Mutational analysis of a 66-residue minibinder against TusB

The target is the protein TusB from Escherichia coli O157:H7.

Target sequence: MLHTLHRSPWLTDFAALLRLLSEGDELLLLQDGVTAAVDGNRYLESLRNAPIKVYALNEDLIARGLTGQISNDIIPIDYTDFVRLTVKHSGQMAW

Starting binder sequence: QNNKKKISPKEFIRLMEELLRELREMKKKGKSKEELMKVVKKYREKVEGQPKFVEIFDMIISSFLQ

Co-folded model of the target and the binder:
């Protein structure tokens, strides 16, 4: 399952998101959801302990001036990678 | 034409990469949203009939043109 976070994590039921993550799932941060990638925030610790990779769309990071503030645990990707990620998974869930 | 023909996942990835490249160049040239949407509609026709690919297409393009 590919999970996509479109809103800031404090506006989303982040605990529900974490409960639904399974091994083999991946998380893509989009739009305001890329704020979860900012180094030093409380949501990153929970993601680090999850058995999944976390990506952030680089264009959304640039648009918000966040590129220099991103945790090393978050993998910035472009739109080509976004396409490949969505094809990789049989389904997707938006948050 | 064969716009109802099912395409493979590899063909879909290449179609999306081509579309995104073209849209990026059009944005650099200052093309209008209406002009961009004409190109989007042309590409979207190639995946009509495959609901999974239509869903992915719409999600990615909505994100790209936000």
């Amino acid at each position: 399952m590919l999970h996509t976070l479109h809103r800031s994590p404090w506006l989303t039921d982040f605990a529900a998101l974490l409960r639904l993550l399974s091994e083999g799932d991946e998380l893509l941060l989009l739009q305001d959801g890329v704020t979860a990638a900012v180094d030093g925030n409380r949501y990153l610790e929970s993601l680090r302990n999850a058995p999944i990779k976390v990506y952030a769309l680089n264009e959304d990071l640039i648009a918000r001036g966040l590129t220099g503030q991103i945790s090393n645990d978050i993998i910035p990707i472009d739109y080509t990678d976004f396409v490949r990620l969505t094809v990789k998974h049989s389904g997707q869930m938006a948050w | 034409q064969n716009n109802k023909k099912k395409i493979s996942p590899k063909e879909f990835i290449r179609l999306m990469e081509e579309l995104l490249r073209e849209l990026r160049e059009m944005k650099k040239k200052g093309k209008s949203k209406e002009e961009l949407m004409k190109v989007v509609k042309k590409y979207r026709e190639k995946v009509e009939g495959q609901p999974k690919f239509v869903e992915i297409f719409d999600m990615i393009i909505s994100s790209f043109l936000q």

All structures and changes in binding described here are computational predictions, and none has been measured experimentally.

Design 1 carries the binder mutations K4→G and I60→V. As far as binding TusB goes, the pair is predicted to be about neutral. Binder position 4 lies in a loop and makes no stable target contact with either residue. In helix 3, I60 rests against TusB Y79, F82 and V83, and the shorter valine retains F82 and V83 but no longer reaches Y79. A smaller branched hydrophobic side chain appears adequate here. The starting binder remains the parent sequence, the best so far and the basis of the next design.

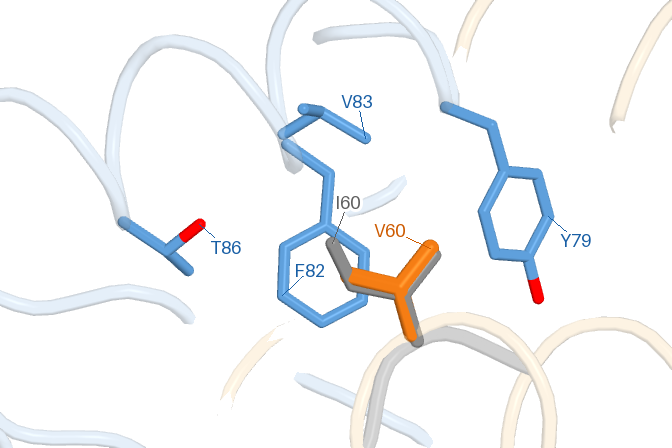
Binder mutation I60→V beside TusB Y79, F82, V83 and T86, with the old side chain in gray, the new one in orange and target residues in blue. Only one of the repeated predictions is pictured each time, with dashes for its possible hydrogen bonds; the description keeps to bonds found in a majority of the models.

Design 2 introduces Q66→N into the parent sequence and produces a predicted loss in binding. The binder's C-terminal glutamine lies against TusB Q31 and hydrogen bonds to TusB D60, whereas asparagine, one methylene shorter, has no lasting contact. The contacts may not account for the loss, since design 1 gives up the same hydrogen bond at no evident cost. Q66 is retained.

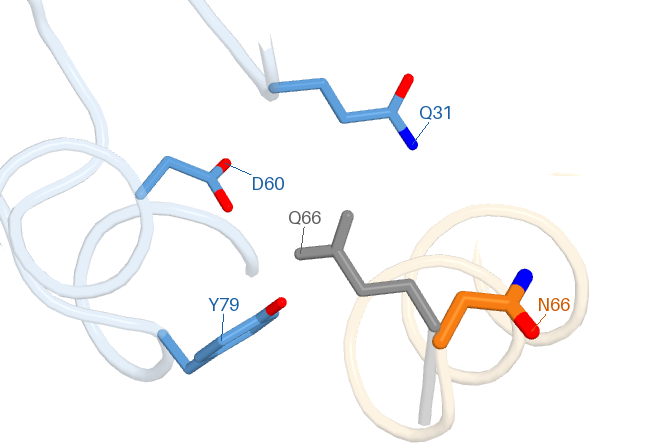
Binder mutation Q66→N with TusB Q31, D60 and Y79.

Design 3, the variant with I13→D and E17→Q, loses a great deal of predicted affinity. In helix 1 of the parent sequence, I13 covers TusB V83, R84 and V87, while E17 touches TusB T80 and forms a salt bridge with R84. The variant cannot be placed reliably on the target, so its contacts are uninformative. Putting a carboxylate against valines and removing a charge pair could both be costly, but their effects are not separated. Neither mutation is kept.

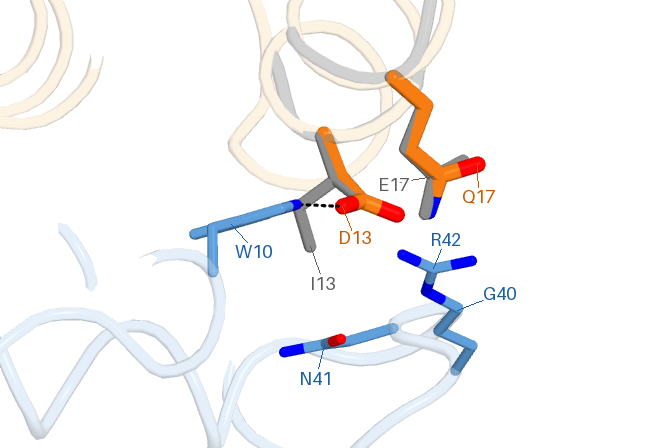
Binder mutations I13→D and E17→Q, with the parent binder superposed on the variant's pose and TusB W10, G40, N41 and R42 drawn.

Design 4 carries K52→N, and its predicted affinity stays about the same. K52, in binder helix 3, hydrogen bonds to the backbone of TusB H89 and lies along S90 in the same target loop. Asparagine only grazes TusB S90 and Q92, suggesting that the lysine's hydrogen bond contributes little or is offset by small shifts nearby. The parent sequence is unchanged.

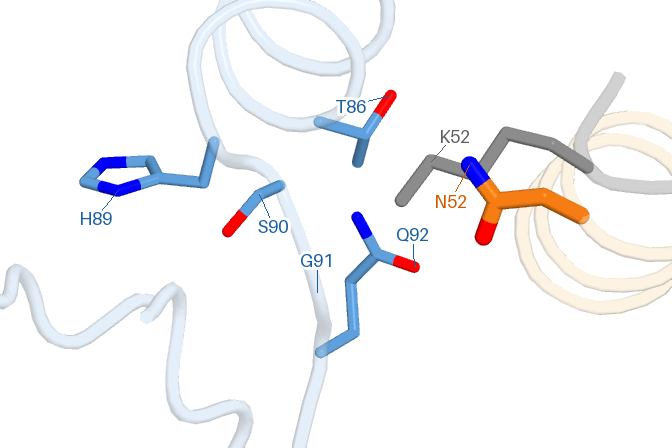
Binder mutation K52→N with TusB T86, H89, S90, G91 and Q92.

In design 5, E17→D gives a modelled binder roughly equivalent to the parent sequence. The shorter acid exchanges packing against TusB T80 and the salt bridge with TusB R84 for a hydrogen bond to T80. The salt bridge thus seems dispensable, which points indirectly to I13→D as the more damaging part of design 3. E17 stays.

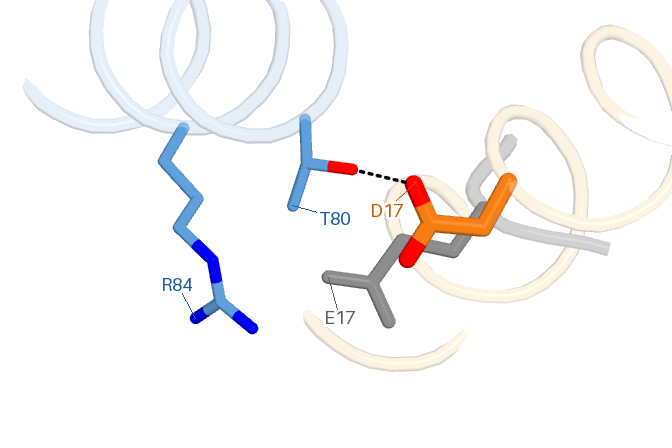
Binder mutation E17→D with TusB T80 and R84.

Design 6 carries S63→L, and one would expect it to bind TusB more tightly than the parent sequence does. S63, in binder helix 3, contacts only TusB Y79, through packing and through side-chain and backbone hydrogen bonds. Leucine preserves the backbone bond and extends to TusB L30, Q31 and F82. Burying this largely nonpolar patch probably outweighs the loss of the serine hydroxyl. Design 6 becomes the parent sequence.

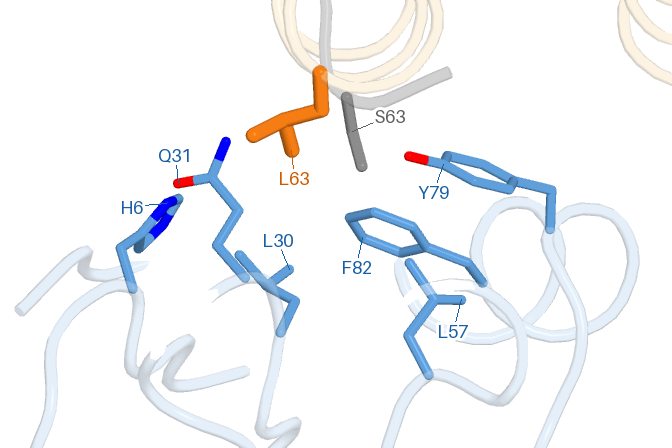
Binder mutation S63→L with TusB H6, L30, Q31, L57, Y79 and F82.

Design 7 combines E55→N with L63→F, a pair that is detrimental to predicted binding. Neither residue at binder position 55, in helix 3, engages the target consistently. F63 keeps the leucine's contacts and adds TusB H6, so a wider footprint does not guarantee a better design. The rigid ring may fit the patch less well, or asparagine may weaken the helix, and the two possibilities cannot be distinguished here. Both mutations are dropped.

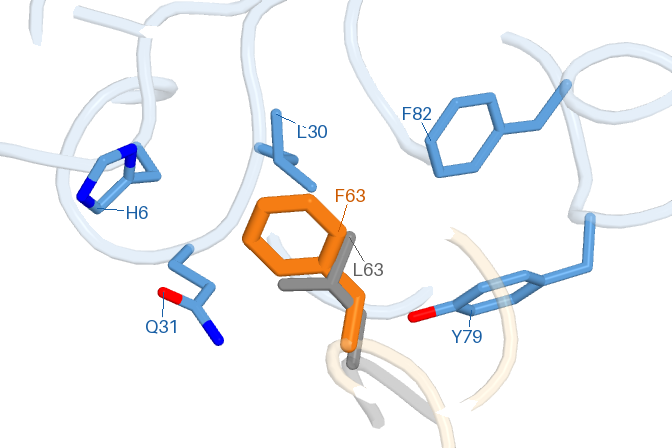
Binder mutation L63→F with TusB H6, L30, Q31, Y79 and F82.

Introduced into the parent sequence as design 8, F64→M produces a loss in computed binding. F64, near the end of binder helix 3, packs against TusB Y79 and makes a backbone hydrogen bond to it, while methionine keeps only the packing. The neighbouring binder residue L63 also loses its backbone bond to Y79 and its contact with TusB Q31, and binder I13 parts from TusB V87. This wider loosening may explain the result. F64 is retained.

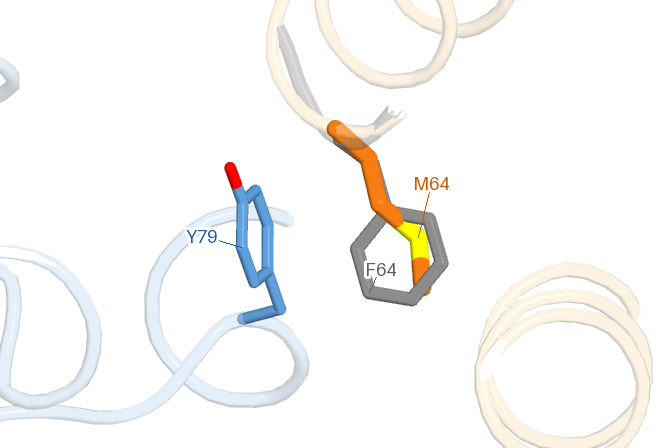
Binder mutation F64→M with TusB Y79.

Design 9, the Q66→H variant, essentially keeps its predicted affinity. In the current parent sequence Q66 hydrogen bonds to TusB Q31, and histidine makes no persistent contact. The terminal contact therefore looks unnecessary in this background, which leaves the cost of asparagine in design 2 without a clear explanation. The mutation is not carried forward.

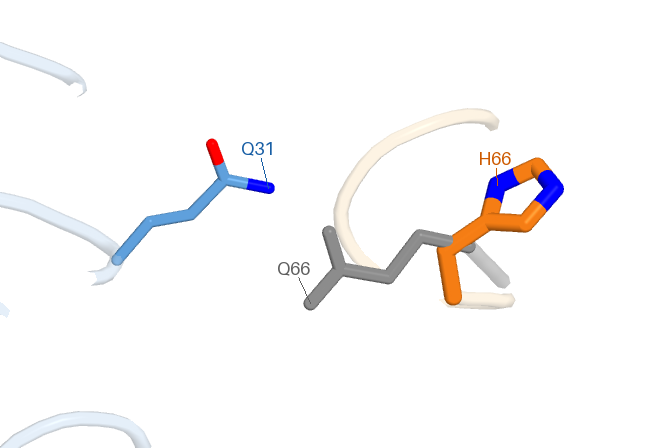
Binder mutation Q66→H with TusB Q31.

Predicted affinity for design 10, the M59→Q variant, goes up. M59, in binder helix 3, leans on TusB F82, whereas glutamine instead hydrogen bonds to Q92 on a target strand. The position appears to lie at the polar rim of the hydrophobic patch, where an amide of similar length to methionine can find a partner. Design 10, with L63 and Q59, becomes the parent sequence.

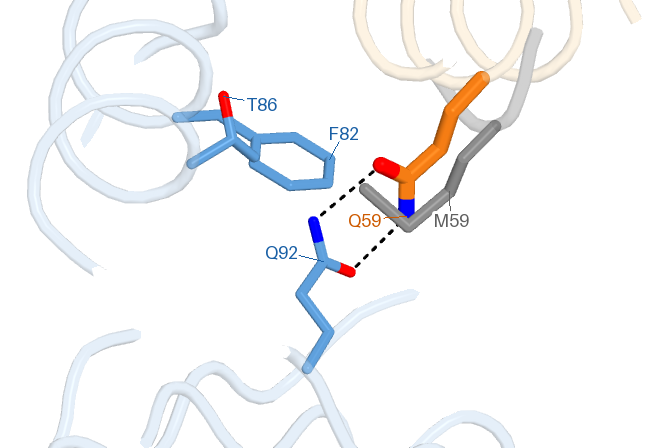
Binder mutation M59→Q with TusB F82, T86 and Q92.

In design 11, L20→F and I60→V together make a binder predicted to be about equivalent to the parent sequence. L20, in binder helix 1, touches only TusB Y79, and phenylalanine spreads across Y79, T80 and V83. Binder V60 meets TusB Y79 as well as F82 and V83, which I60 contacts in this background. Losses elsewhere, including a salt bridge between binder R24 and TusB E59, may cancel the added packing. The parent sequence stands.

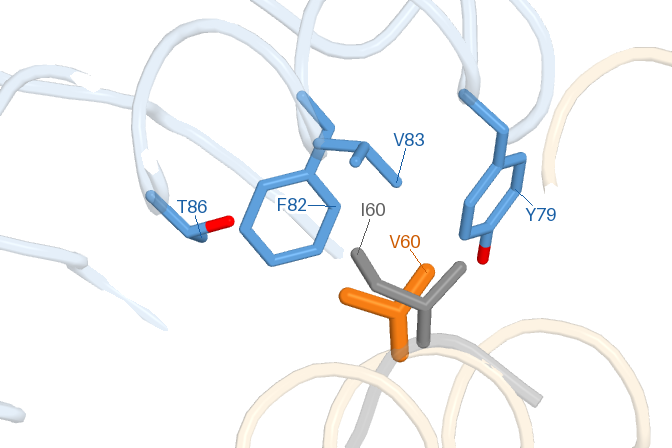
Binder mutation I60→V with TusB Y79, F82, V83 and T86.

Design 12 pairs L20→F with K52→R and would be expected to bind slightly more tightly than the parent sequence. Binder F20 again extends from TusB Y79 to T80 and V83. Where K52 hydrogen bonds to the backbone of TusB H89, arginine bonds to the backbones of both T86 and H89. A guanidinium group is well suited to bridging carbonyls at the end of a helix, although the small gain cannot be assigned to either mutation from this design alone. Both enter the parent sequence.

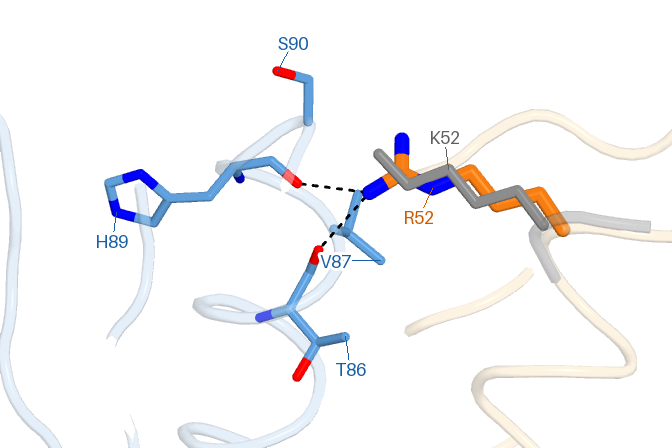
Binder mutation K52→R with TusB T86, V87, H89 and S90.

In design 13, F12→W is strongly detrimental as far as predicted binding goes. F12, in binder helix 1, sits against TusB V83 and V87. Tryptophan keeps these contacts and adds a hydrogen bond to TusB T86. Although some other contacts also form, binder F20, I60 and L63 separate from TusB T80, V83 and F82, respectively. The larger indole plausibly wedges the central packing apart. F12 is retained.

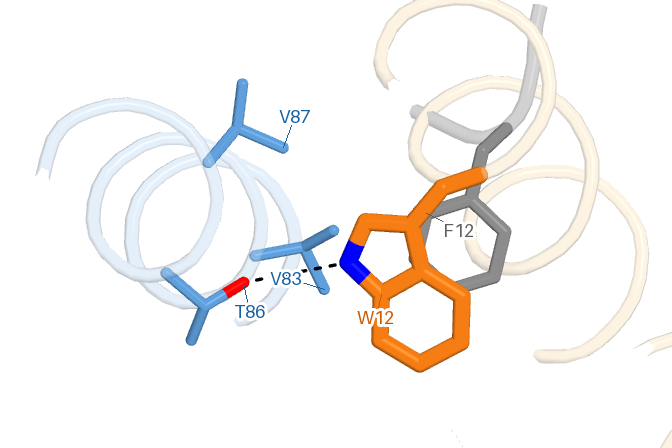
Binder mutation F12→W with TusB V83, T86 and V87.

Design 14 introduces I60→V alone and produces no appreciable change in modelled binding. Valine contacts TusB Y79, F82 and V83 just as isoleucine does, consistent with the tolerance seen in designs 1 and 11. The backbone hydrogen bond from binder F64 to TusB Y79 disappears without an apparent penalty. The parent sequence keeps I60.

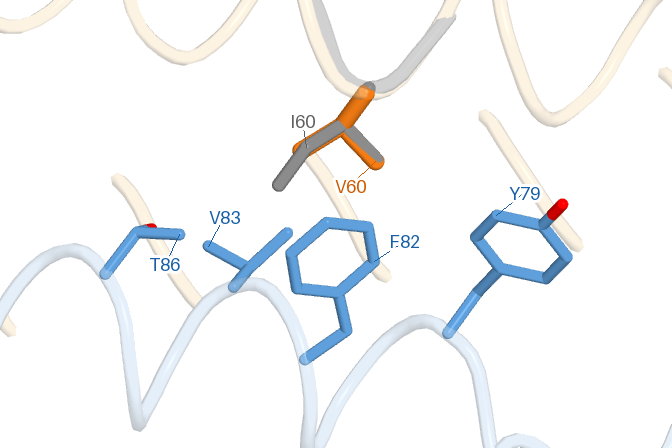
Binder mutation I60→V with TusB Y79, F82, V83 and T86.

Design 15, the L63→D variant, is predicted to lose much of its affinity. Binder L63 nestles against TusB Q31, Y79 and F82 and makes a backbone hydrogen bond to Y79, while the aspartate variant has no well-defined binding mode. A short, charged side chain would forfeit the nonpolar packing and be costly to strip of water beside the aromatic rings, which is the likely cause. L63 stays.

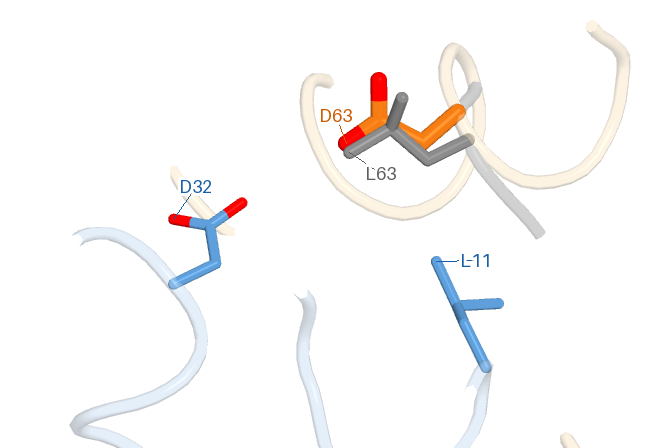
Binder mutation L63→D, with the parent binder superposed on the variant's pose and TusB L11 and D32 drawn.

Design 16 carries F64→V, and predicted affinity remains about level. Valine still touches TusB Y79 but lacks the backbone hydrogen bond, and binder R52 gains packing and a hydrogen bond at TusB S90. Neither the ring nor the backbone bond at binder position 64 seems essential. Unlike methionine, valine leaves the contacts of binder L63 intact, which may be why it is tolerated. The mutation is not adopted.

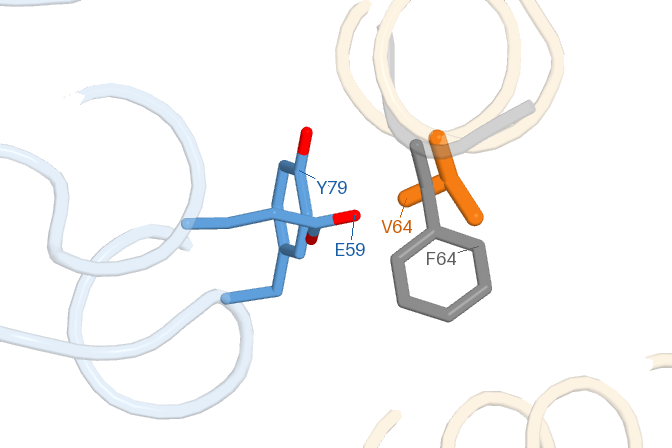
Binder mutation F64→V with TusB E59 and Y79.

The best sequence overall is design 12, which carries L20→F, K52→R, M59→Q and S63→L. It is predicted to bind far better than the starting binder, and its interface is modelled with confidence.

Final binder sequence: QNNKKKISPKEFIRLMEELFRELREMKKKGKSKEELMKVVKKYREKVEGQPRFVEIFDQIISLFLQ

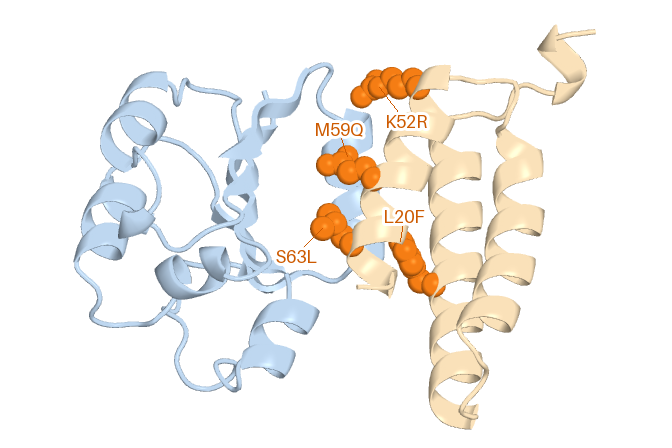
The final complex, with TusB in pale blue, the binder in pale orange and the side chains that differ from the start as orange spheres.

The predictions favor a binder whose helices 1 and 3 cover TusB Y79, F82, V83, T86 and V87 with nonpolar side chains, here F12, M16, F20, I56, I60, L63 and F64, with I13 alongside at TusB R84. Leucine is the best residue tried at binder position 63, and phenylalanine is much preferred to tryptophan at 12. Positions 60 and 64 also accept valine, and position 20 accommodates leucine or phenylalanine. At the rim, the predictions favor long polar side chains, with glutamine at binder position 59 reaching TusB Q92 and, less certainly, arginine at 52 reaching the backbone of TusB T86 and H89. They argue most strongly against aspartate at binder position 63, tryptophan at 12 and the combination of I13→D with E17→Q, and also against methionine at 64, asparagine at 66 and the combination of E55→N with L63→F.